Client: The target is hydantoin racemase HyuE, from bacteria, and the binder is a minibinder of 63 residues.
Target sequence: MSHILLINPNTSSATTQMMVEIARAWFAQAMAAPPAVVGATVTRGAPMIIDEDDLAVAAEAICDADMLRLAGGADGVIVGAFGDPGIEALRAHLSVPVVGIGEASMHAAAAGRRRFGIATTTPRLAASISASVRRQGLDELFTGARFTEGDPRALGGTPQQQEDLLAGAVDTCIRADGAQAVIIGGGPLGEAARALGQRFPIPVIGPVPAACEAMSQALRYCPAA
Starting binder, the first incumbent: METREERFERYFKIAKKEYEDWLGYEFDEEDYELLRKGFFAFFYNGNPQVDIYDEFKERKKRR

Folding the sequences together gives this model.
């Protein structure tokens, strides 16, 4: 049976389930006969990747023996952290397509040589974001990262209020920086990217959906399956 | 049928248990409220709450 393995490089199985459910929804909407999506959560590291040390541990953990065994049984693998930790090493071990949500979102945003920005929650990741853009060779198209303002806990408890925080960062990417597409960076993307896409005249890119689209294209070009 | 709020509660229970295991102790009321507020933002907008995670890293060091 065809299945895609989504590996979460942090130790949060809640985050794995969220990303798997986003991917399942994408494939169900995009295809009459969608592949199954199976989640895997690494067993060492931190429950959230917030700095370069966490990212380095995640890069090692994704190539642990239990992860490689699970990946060997899959028809494709998605790496579920924006920094794409360990993706080159994972590809070296596997013969199936491997897609990172970071690389997939950047290439989706830059399609047609669009200038693109990244909207996310904390300036602390700015250097890591810039390094990821450089690894993809997309520096000339990158307009910069913008970050949500204020404590989202203080703005409170409705989905609309959380969407409005992201909308502010997206608006700044467009209005101040001239972005022609905006990636919603960090963590799994729920309903917010779809809703934000309806509010703005340019593409708003969700990282998990972008990886699913890249994976669907890669599987069409893998005839051995 | 699972509502969106029921999904939030389901995922939050898993996250709370994982943070308690990582920290090595059960949450008090402050820990609970901190994670719940941060996870709400994470669930509805998908972005990590780095400042909340930093707070828990500091709490882990005190153990």
């Amino acid at each position: 049976m065809s299945h895609i393995l989504l590996i979460n490089p942090n130790t949060s199985s809640a985050t794995t389930q969220m990303m798997v459910e986003i991917a399942r929804a994408w494939f169900a909407q995009a295809m009459a006969a969608p592949p199954a999506v199976v989640g895997a959560t690494v067993t060492r590291g931190a429950p959230m990747i917030i700095d370069e040390d966490d990212l380095a541990v995640a890069a090692e953990a994704i190539c642990d023996a239990d992860m490689l065994r699970l990946a060997g049984g899959a028809d494709g693998v998605i790496v579920g952290a924006f920094g794409d930790p360990g993706i080159e090493a994972l590809r070296a071990h596997l013969s199936v397509p491997v897609v990172g949500i970071g690389e997939a979102s950047m290439h989706a945003a830059a399609a047609g040589r669009r200038r693109f920005g990244i909207a996310t929650t904390t300036p602390r990741l700015a250097a890591s974001i810039s390094a990821s853009v450089r690894r993809q060779g997309l520096d000339e198209l990158f307009t910069g990262a913008r970050f949500t303002e204020g404590d989202p806990r203080a703005l409170g408890g409705t989905p609309q209020q959380q969407e409005d925080l992201l909308a502010g960062a997206v608006d700044t990417c467009i209005r101040a920086d001239g972005a022609q597409a905006v990636i919603i960076g960090g963590g799994p993307l729920g309903e917010a990217a779809r809703a934000l896409g309806q509010r703005f005249p340019i593409p708003v890119i969700g990282p998990v959906p972008a990886a699913c689209e890249a994976m669907s294209q890669a599987l069409r070009y893998c005839p051995a399956a | 049928m699972e509502t969106r709020e029921e999904r939030f509660e389901r995922y939050f229970k898993i996250a709370k248990k994982e943070y308690e295991d990582w920290l090595g102790y059960e949450f008090d009321e402050e820990d609970y409220e901190l994670l719940r507020k941060g996870f709400f933002a994470f669930f509805y907008n998908g972005n990590p709450q780095v400042d909340i995670y930093d707070e828990f890293k500091e709490r882990k060091k005190r153990r």
Structures and rankings alike are computed here, not measured, so whether any design really binds is unknown. Round one makes E18L+Y53I, on the binder's first and third helices. How does the pair do?

Consultant: E18L+Y53I ranks far lower, so the starting design stays the incumbent. There, the binder's E18 hydrogen-bonds to the side chain and backbone of the target's S13, while Y53 packs against the target's P47, M48 and I50. With both mutations in, the model finds no placement it trusts, so there are no new contacts to read. Leucine's side chain cannot hydrogen-bond, which may contribute, but the two changes are not separated.

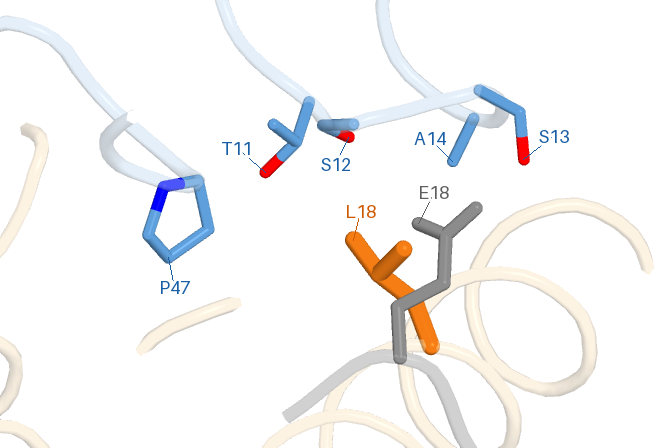
E18L, with the old side chain in gray, the new one in orange and the target's T11, S12, S13, A14 and P47 in blue. In every panel, a dashed line is a polar contact in that particular model; a bond that most other predictions lack is treated as absent in the text.

Client: Next is Y11F+G46P, one on helix 1 and one in the loop after helix 2. Where does it rank?

Consultant: Far lower, and the incumbent is unchanged. The binder's Y11 packs on the target's Q17, M18 and E21 and hydrogen-bonds to E21; G46 only grazes the target's L189. The mutated design again has no dependable pose. Proline stiffens a backbone, so it may disturb the loop, though this round cannot say which mutation matters.

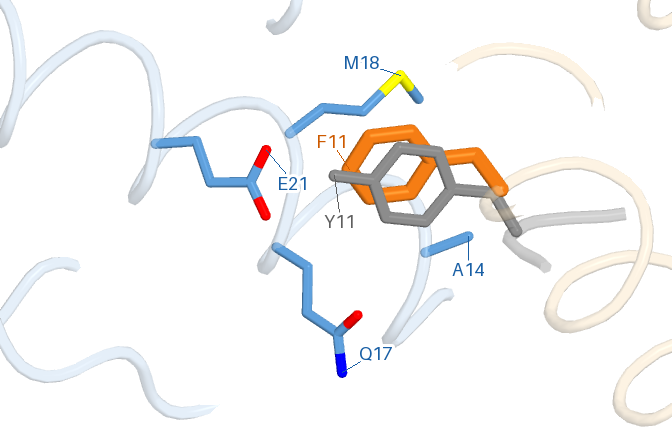
Y11F beside the target's A14, Q17, M18 and E21.

Client: What about F39R+V50K, on helices 2 and 3?

Consultant: That round ranks far lower too, and the starting design is still the one to beat. F39 has only a light touch on the target's M18, whereas V50 packs against the target's I50 and R124. No trustworthy pose comes back. Lysine would bring a positive charge near R124, itself positive, which is a plausible objection, but F39R changes at the same time.

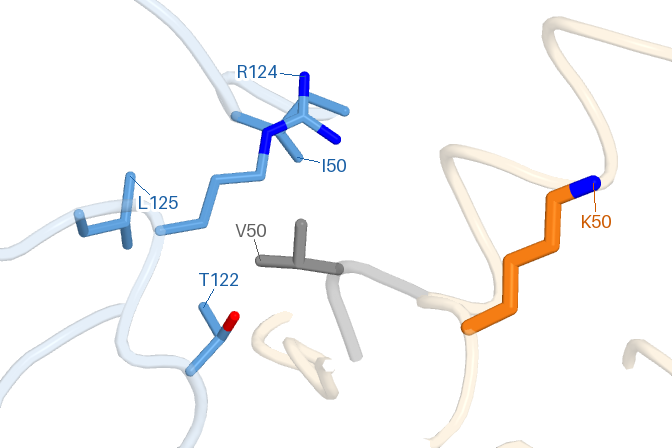
V50K laid onto the earlier design's pose, with the target's I50, T122, R124 and L125.

Client: Round four is a single mutation, N47D, in the loop between helices 2 and 3. Does it move the ranking?

Consultant: N47D ranks higher and becomes the incumbent. N47 packs on the target's T121; D47 keeps that contact and adds a salt bridge with the target's R153. The likely reason is charge, an acid meeting a base. Small packing contacts also appear at the binder's I14, F39 and N45.

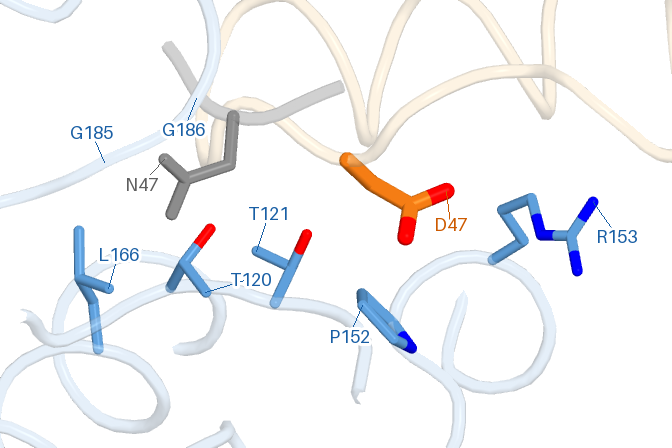
N47D among the target's T120, T121, P152, R153, L166, G185 and G186.

Client: On top of N47D, try Y11F+N45Q. N45 is near the end of helix 2. Result?

Consultant: It ranks lower, so the N47D design stays. F11 keeps the packing on the target's Q17, M18 and E21 but loses the hydrogen bond to E21. Q45 holds on to T121 and both hydrogen bonds to Q162, and reaches L165 as well. With so much preserved, the contacts do not clearly explain the drop.

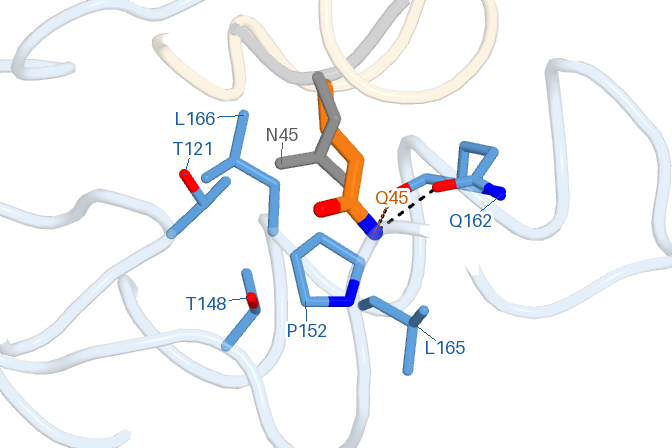
N45Q with the target's T121, T148, P152, Q162, L165 and L166.

Client: And I14V+N45G, on helices 1 and 2?

Consultant: Lower again, with no change of incumbent. V14 still packs on the target's A14 but lets go of S13. At position 45, asparagine's packing and its hydrogen bonds to Q162 give way to faint touches. Glycine has no side chain with which to hold Q162, a reasonable suspect, although I14V is not ruled out.

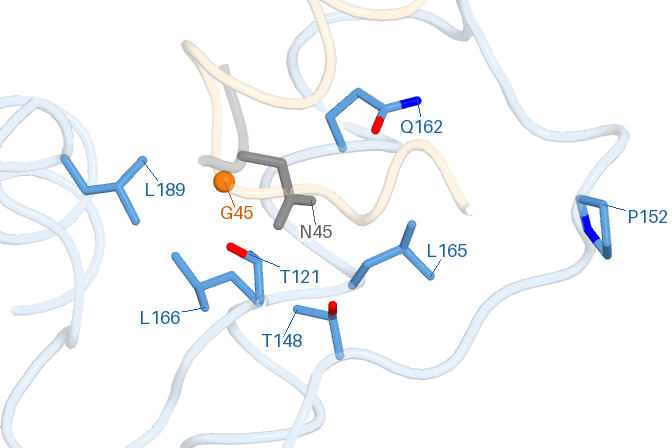
N45G with the target's T121, T148, P152, Q162, L165, L166 and L189.

Client: Round seven changes only the loop's proline: P48V. How does it compare?

Consultant: P48V ranks lower, and the incumbent holds. P48 packs on the target's T122, while V48 packs on L125 instead, and the binder's F40 picks up the target's G156. One contact is traded for another, so the contacts leave this result unexplained.

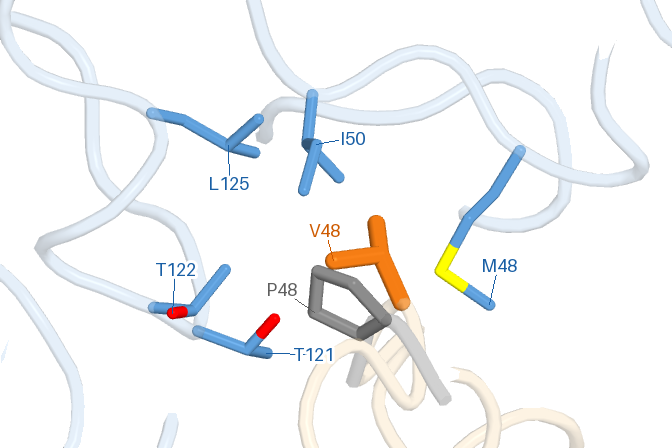
P48V with the target's M48, I50, T121, T122 and L125.

Client: Now four together: R7P+R10S+A41K+Y53S, spread over all three helices.

Consultant: The set ranks far lower and is not carried forward. In the incumbent, R7 forms a salt bridge with the target's E191 and R10 with its E21, while A41 packs on P152 and Y53 on P47. The quadruple mutant has no reliable pose. Losing two positive charges that face target acids may well hurt, but four changes at once leave the blame unassigned.

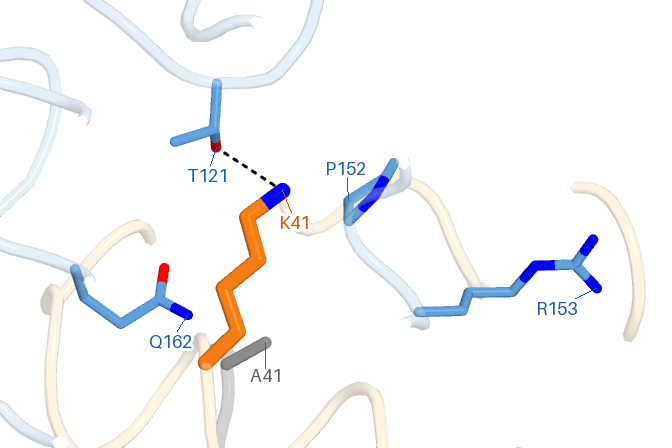
A41K with the target's T121, P152, R153 and Q162.

Client: Does F40Y+D47N, on helix 2 and in the loop, fare any differently?

Consultant: It ranks lower, so D47 and F40 remain in the incumbent. Y40 gains a hydrogen bond to the backbone of the target's G157 but packs only on P159, where F40 also covered G157, T158 and Q162. N47 still packs on T121 without the salt bridge to R153. Asparagine has no charge to offer that arginine, which fits the N47D result, though F40Y may share in the loss.

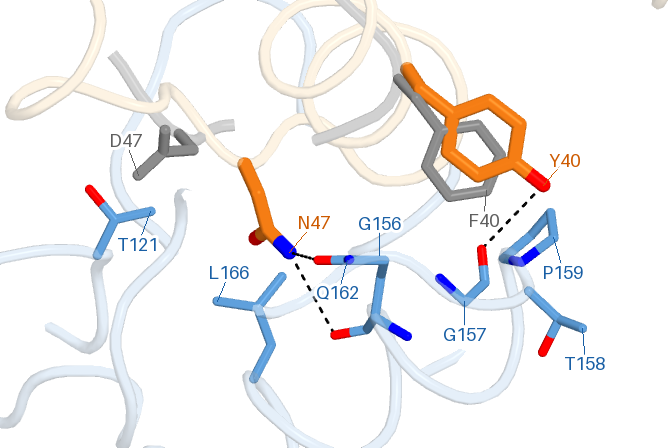
F40Y and D47N with the target's T121, G156, G157, T158, P159, Q162 and L166.

Client: Round ten is E18D+Y44V, on helices 1 and 2. Where does it land?

Consultant: E18D+Y44V ranks higher and is the new incumbent. D18 keeps the hydrogen bonds to the side chain and backbone of the target's S13, adds one to the backbone of A14, and packs on S12 as well. V44 still packs on P159 and Q162, as Y44 did. The shorter acid seems to suit this polar stretch, but the gain belongs to the pair.

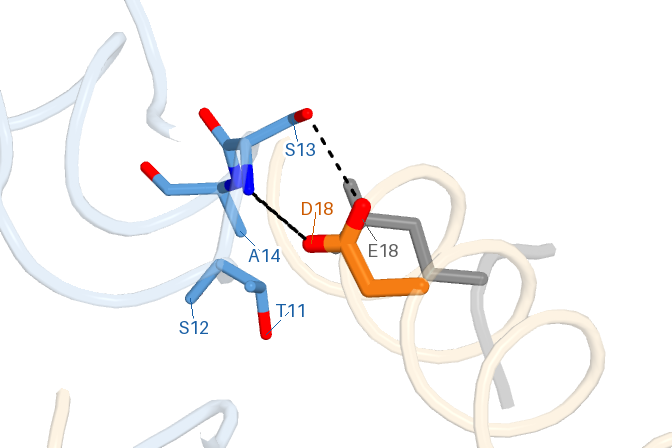
E18D with the target's T11, S12, S13 and A14.

Client: Then R4Q+A15S+D47N+V50I, touching helix 1, the loop and helix 3?

Consultant: This one ranks far lower, and the incumbent stands. Q4 keeps no steady contact where R4 had a salt bridge with the target's E191 and packed on P159. N47 merely brushes T121, S15 grazes A14 just as alanine did, and I50 keeps valine's contacts with the target's I50 and R124. The whole binder shifts. Removing R4's charge opposite E191 is one possible cause among four mutations.

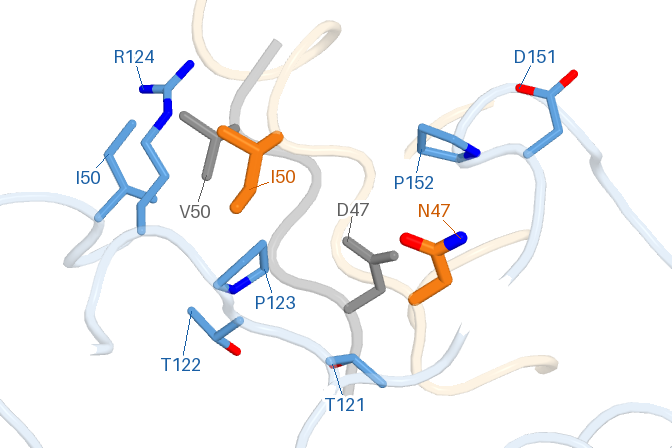
V50I and D47N with the target's I50, T121, T122, P123, R124, D151 and P152.

Client: Take Y11F by itself this time. What does it do?

Consultant: Y11F ranks level with the incumbent, which is kept. The hydrogen bond to the target's E21 goes, while the packing on Q17, M18 and E21 stays. R7 moves its salt bridge from E191 to E21, and the binder's D51 loses one with R153. The ring shared by both residues probably matters more here than the hydroxyl.

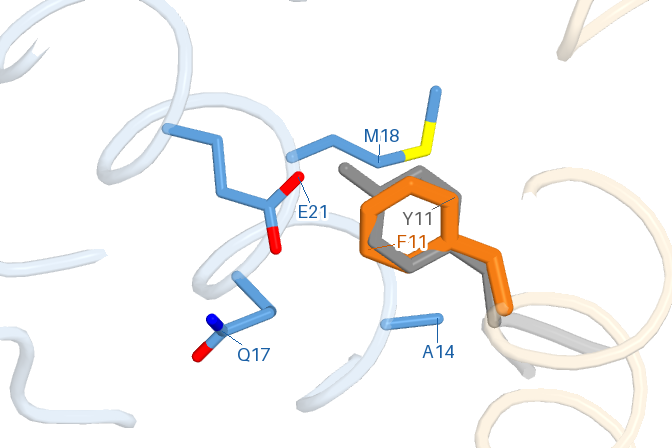
Y11F with the target's A14, Q17, M18 and E21.

Client: And Y11G, at the same position?

Consultant: Far lower, from this mutation alone, so Y11 stays. Glycine has no side chain to pack on Q17, M18 and E21, and the model no longer finds a confident pose. Beside the Y11F result, that suggests the aromatic ring is what this spot needs.

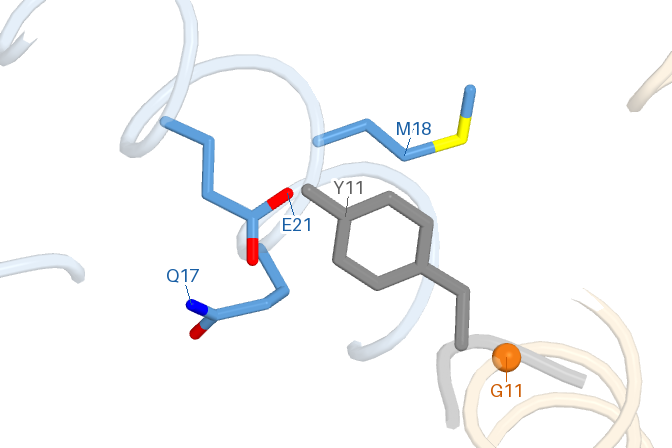
Y11G with the target's Q17, M18 and E21.

Client: Round fourteen pairs P48V with D54N, in the loop and on helix 3. Outcome?

Consultant: P48V+D54N ranks higher and takes over as incumbent. V48 packs on the target's M48 and L125, and its backbone now hydrogen-bonds to T122. N54 gives up a salt bridge with R124 and just brushes I50. The new backbone bond may help, but P48V alone ranked lower against an earlier incumbent, so its value seems to depend on the surroundings or on D54N.

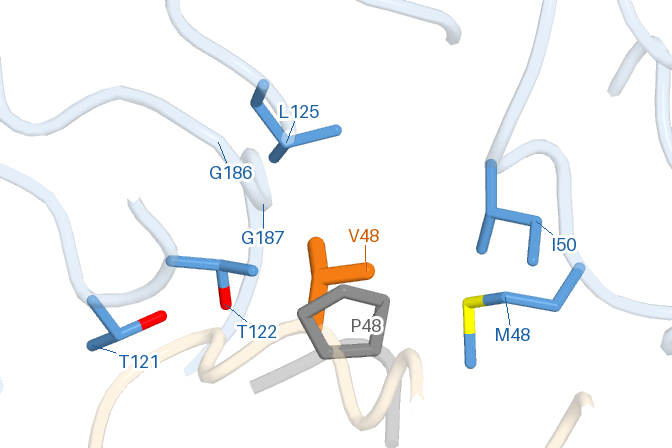
P48V with the target's M48, I50, T121, T122, L125, G186 and G187.

Client: What follows from Y19L+V44T, on helices 1 and 2?

Consultant: A far lower rank, and no change of incumbent. Y19 packs on the target's P47, but L19 finds no steady contact. T44 actually gains, with a hydrogen bond to Q162 and packing on Q162 and L189. The binder shifts, and W22 comes away from A46 and P47. Losing the aromatic ring at 19 is the likelier problem, though the pair is not split.

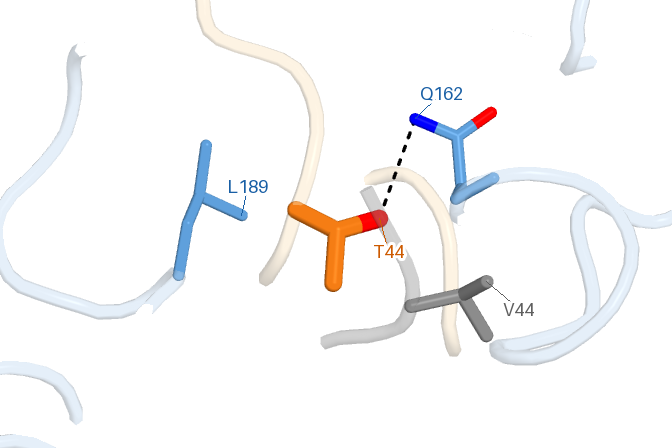
V44T, with the old binder laid onto the new pose, beside the target's Q162 and L189.

Client: Now Y19W+W22F+V44Y+N45S, two on helix 1 and two on helix 2. How does that rank?

Consultant: It ranks higher and becomes the incumbent. W19 packs on the target's M48 as well as P47, and F22 keeps tryptophan's hold on A46 and P47. Y44 packs on P159 and Q162, where V44 only grazed Q162. S45 swaps packing on L166 for a hydrogen bond to Q162 and packing there. R4 also gains a salt bridge with E163. The larger ring at 19 may help by covering more surface, but the four share the credit.

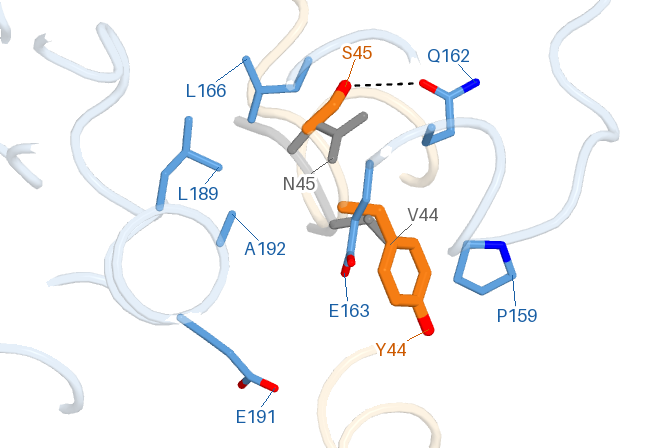
N45S and V44Y with the target's P159, Q162, E163, L166, L189, E191 and A192.

Client: And W19V+N54V, on helices 1 and 3?

Consultant: W19V+N54V ranks far lower, so the incumbent is kept. V19 loses the packing on the target's P47 and M48. V54 makes no steady contact, but N54 had only brushed I50 and R124. The binder shifts, with F22 leaving A46 and F42 leaving M48. Valine is small and has no ring, which probably costs most at 19, though N54V is not cleared.

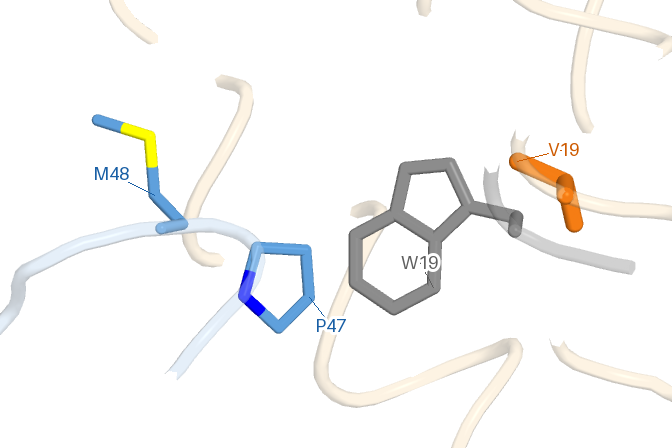
W19V with the target's P47 and M48.

Client: Which design comes out best overall?

Consultant: The one from the Y19W+W22F+V44Y+N45S round, which ranks far higher than the start. It also carries N47D, E18D, P48V and D54N, and position 44 is back to its original tyrosine.
Best design: METREERFERYFKIAKKDWEDFLGYEFDEEDYELLRKGFFAFFYSGDVQVDIYNEFKERKKRR

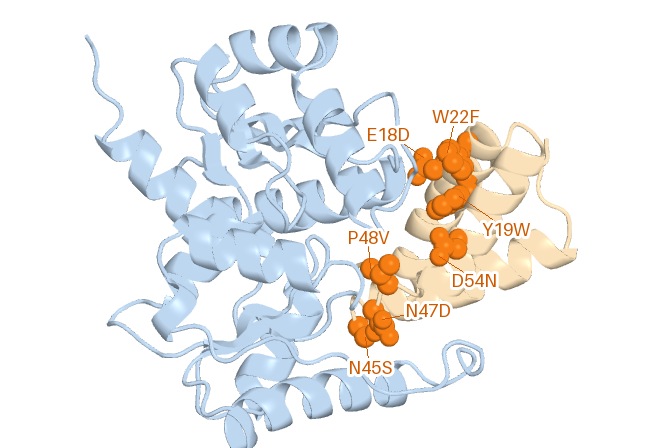
The whole final complex, with the target in pale blue, the binder in pale orange and the side chains that differ from the start as orange spheres.

Client: So what does this target want from a binder?

Consultant: The predictions favor aromatic side chains along helix 1. Position 11 is the clearest case: phenylalanine matches tyrosine and glycine fails, each tested alone. Position 19 seems to want a broad ring over the target's P47 and M48, since leucine and valine both sit in far lower designs, though never alone. F40 and Y53 look worth keeping on the same kind of shared evidence.

Charge comes next. An acid at 47 is favored by a single-mutation test, although in the final model D47 hydrogen-bonds to T148 instead of pairing with R153. A short acid at 18 suits the target's S12 to A14 stretch, and arginines at 4, 7 and 10 face its E21, E163 and E191. At 45, a small polar residue that can reach Q162 looks better than glycine.

Some positions stay open. Valine at 48 ranks lower in one setting and is part of a gain in another, and 44 accepts both tyrosine and valine in designs that rank higher. What to avoid, with the doubt that combined mutations leave, is a lysine at 50 near R124, prolines at 7 or 46, and the loss of the ring at 11 or 19.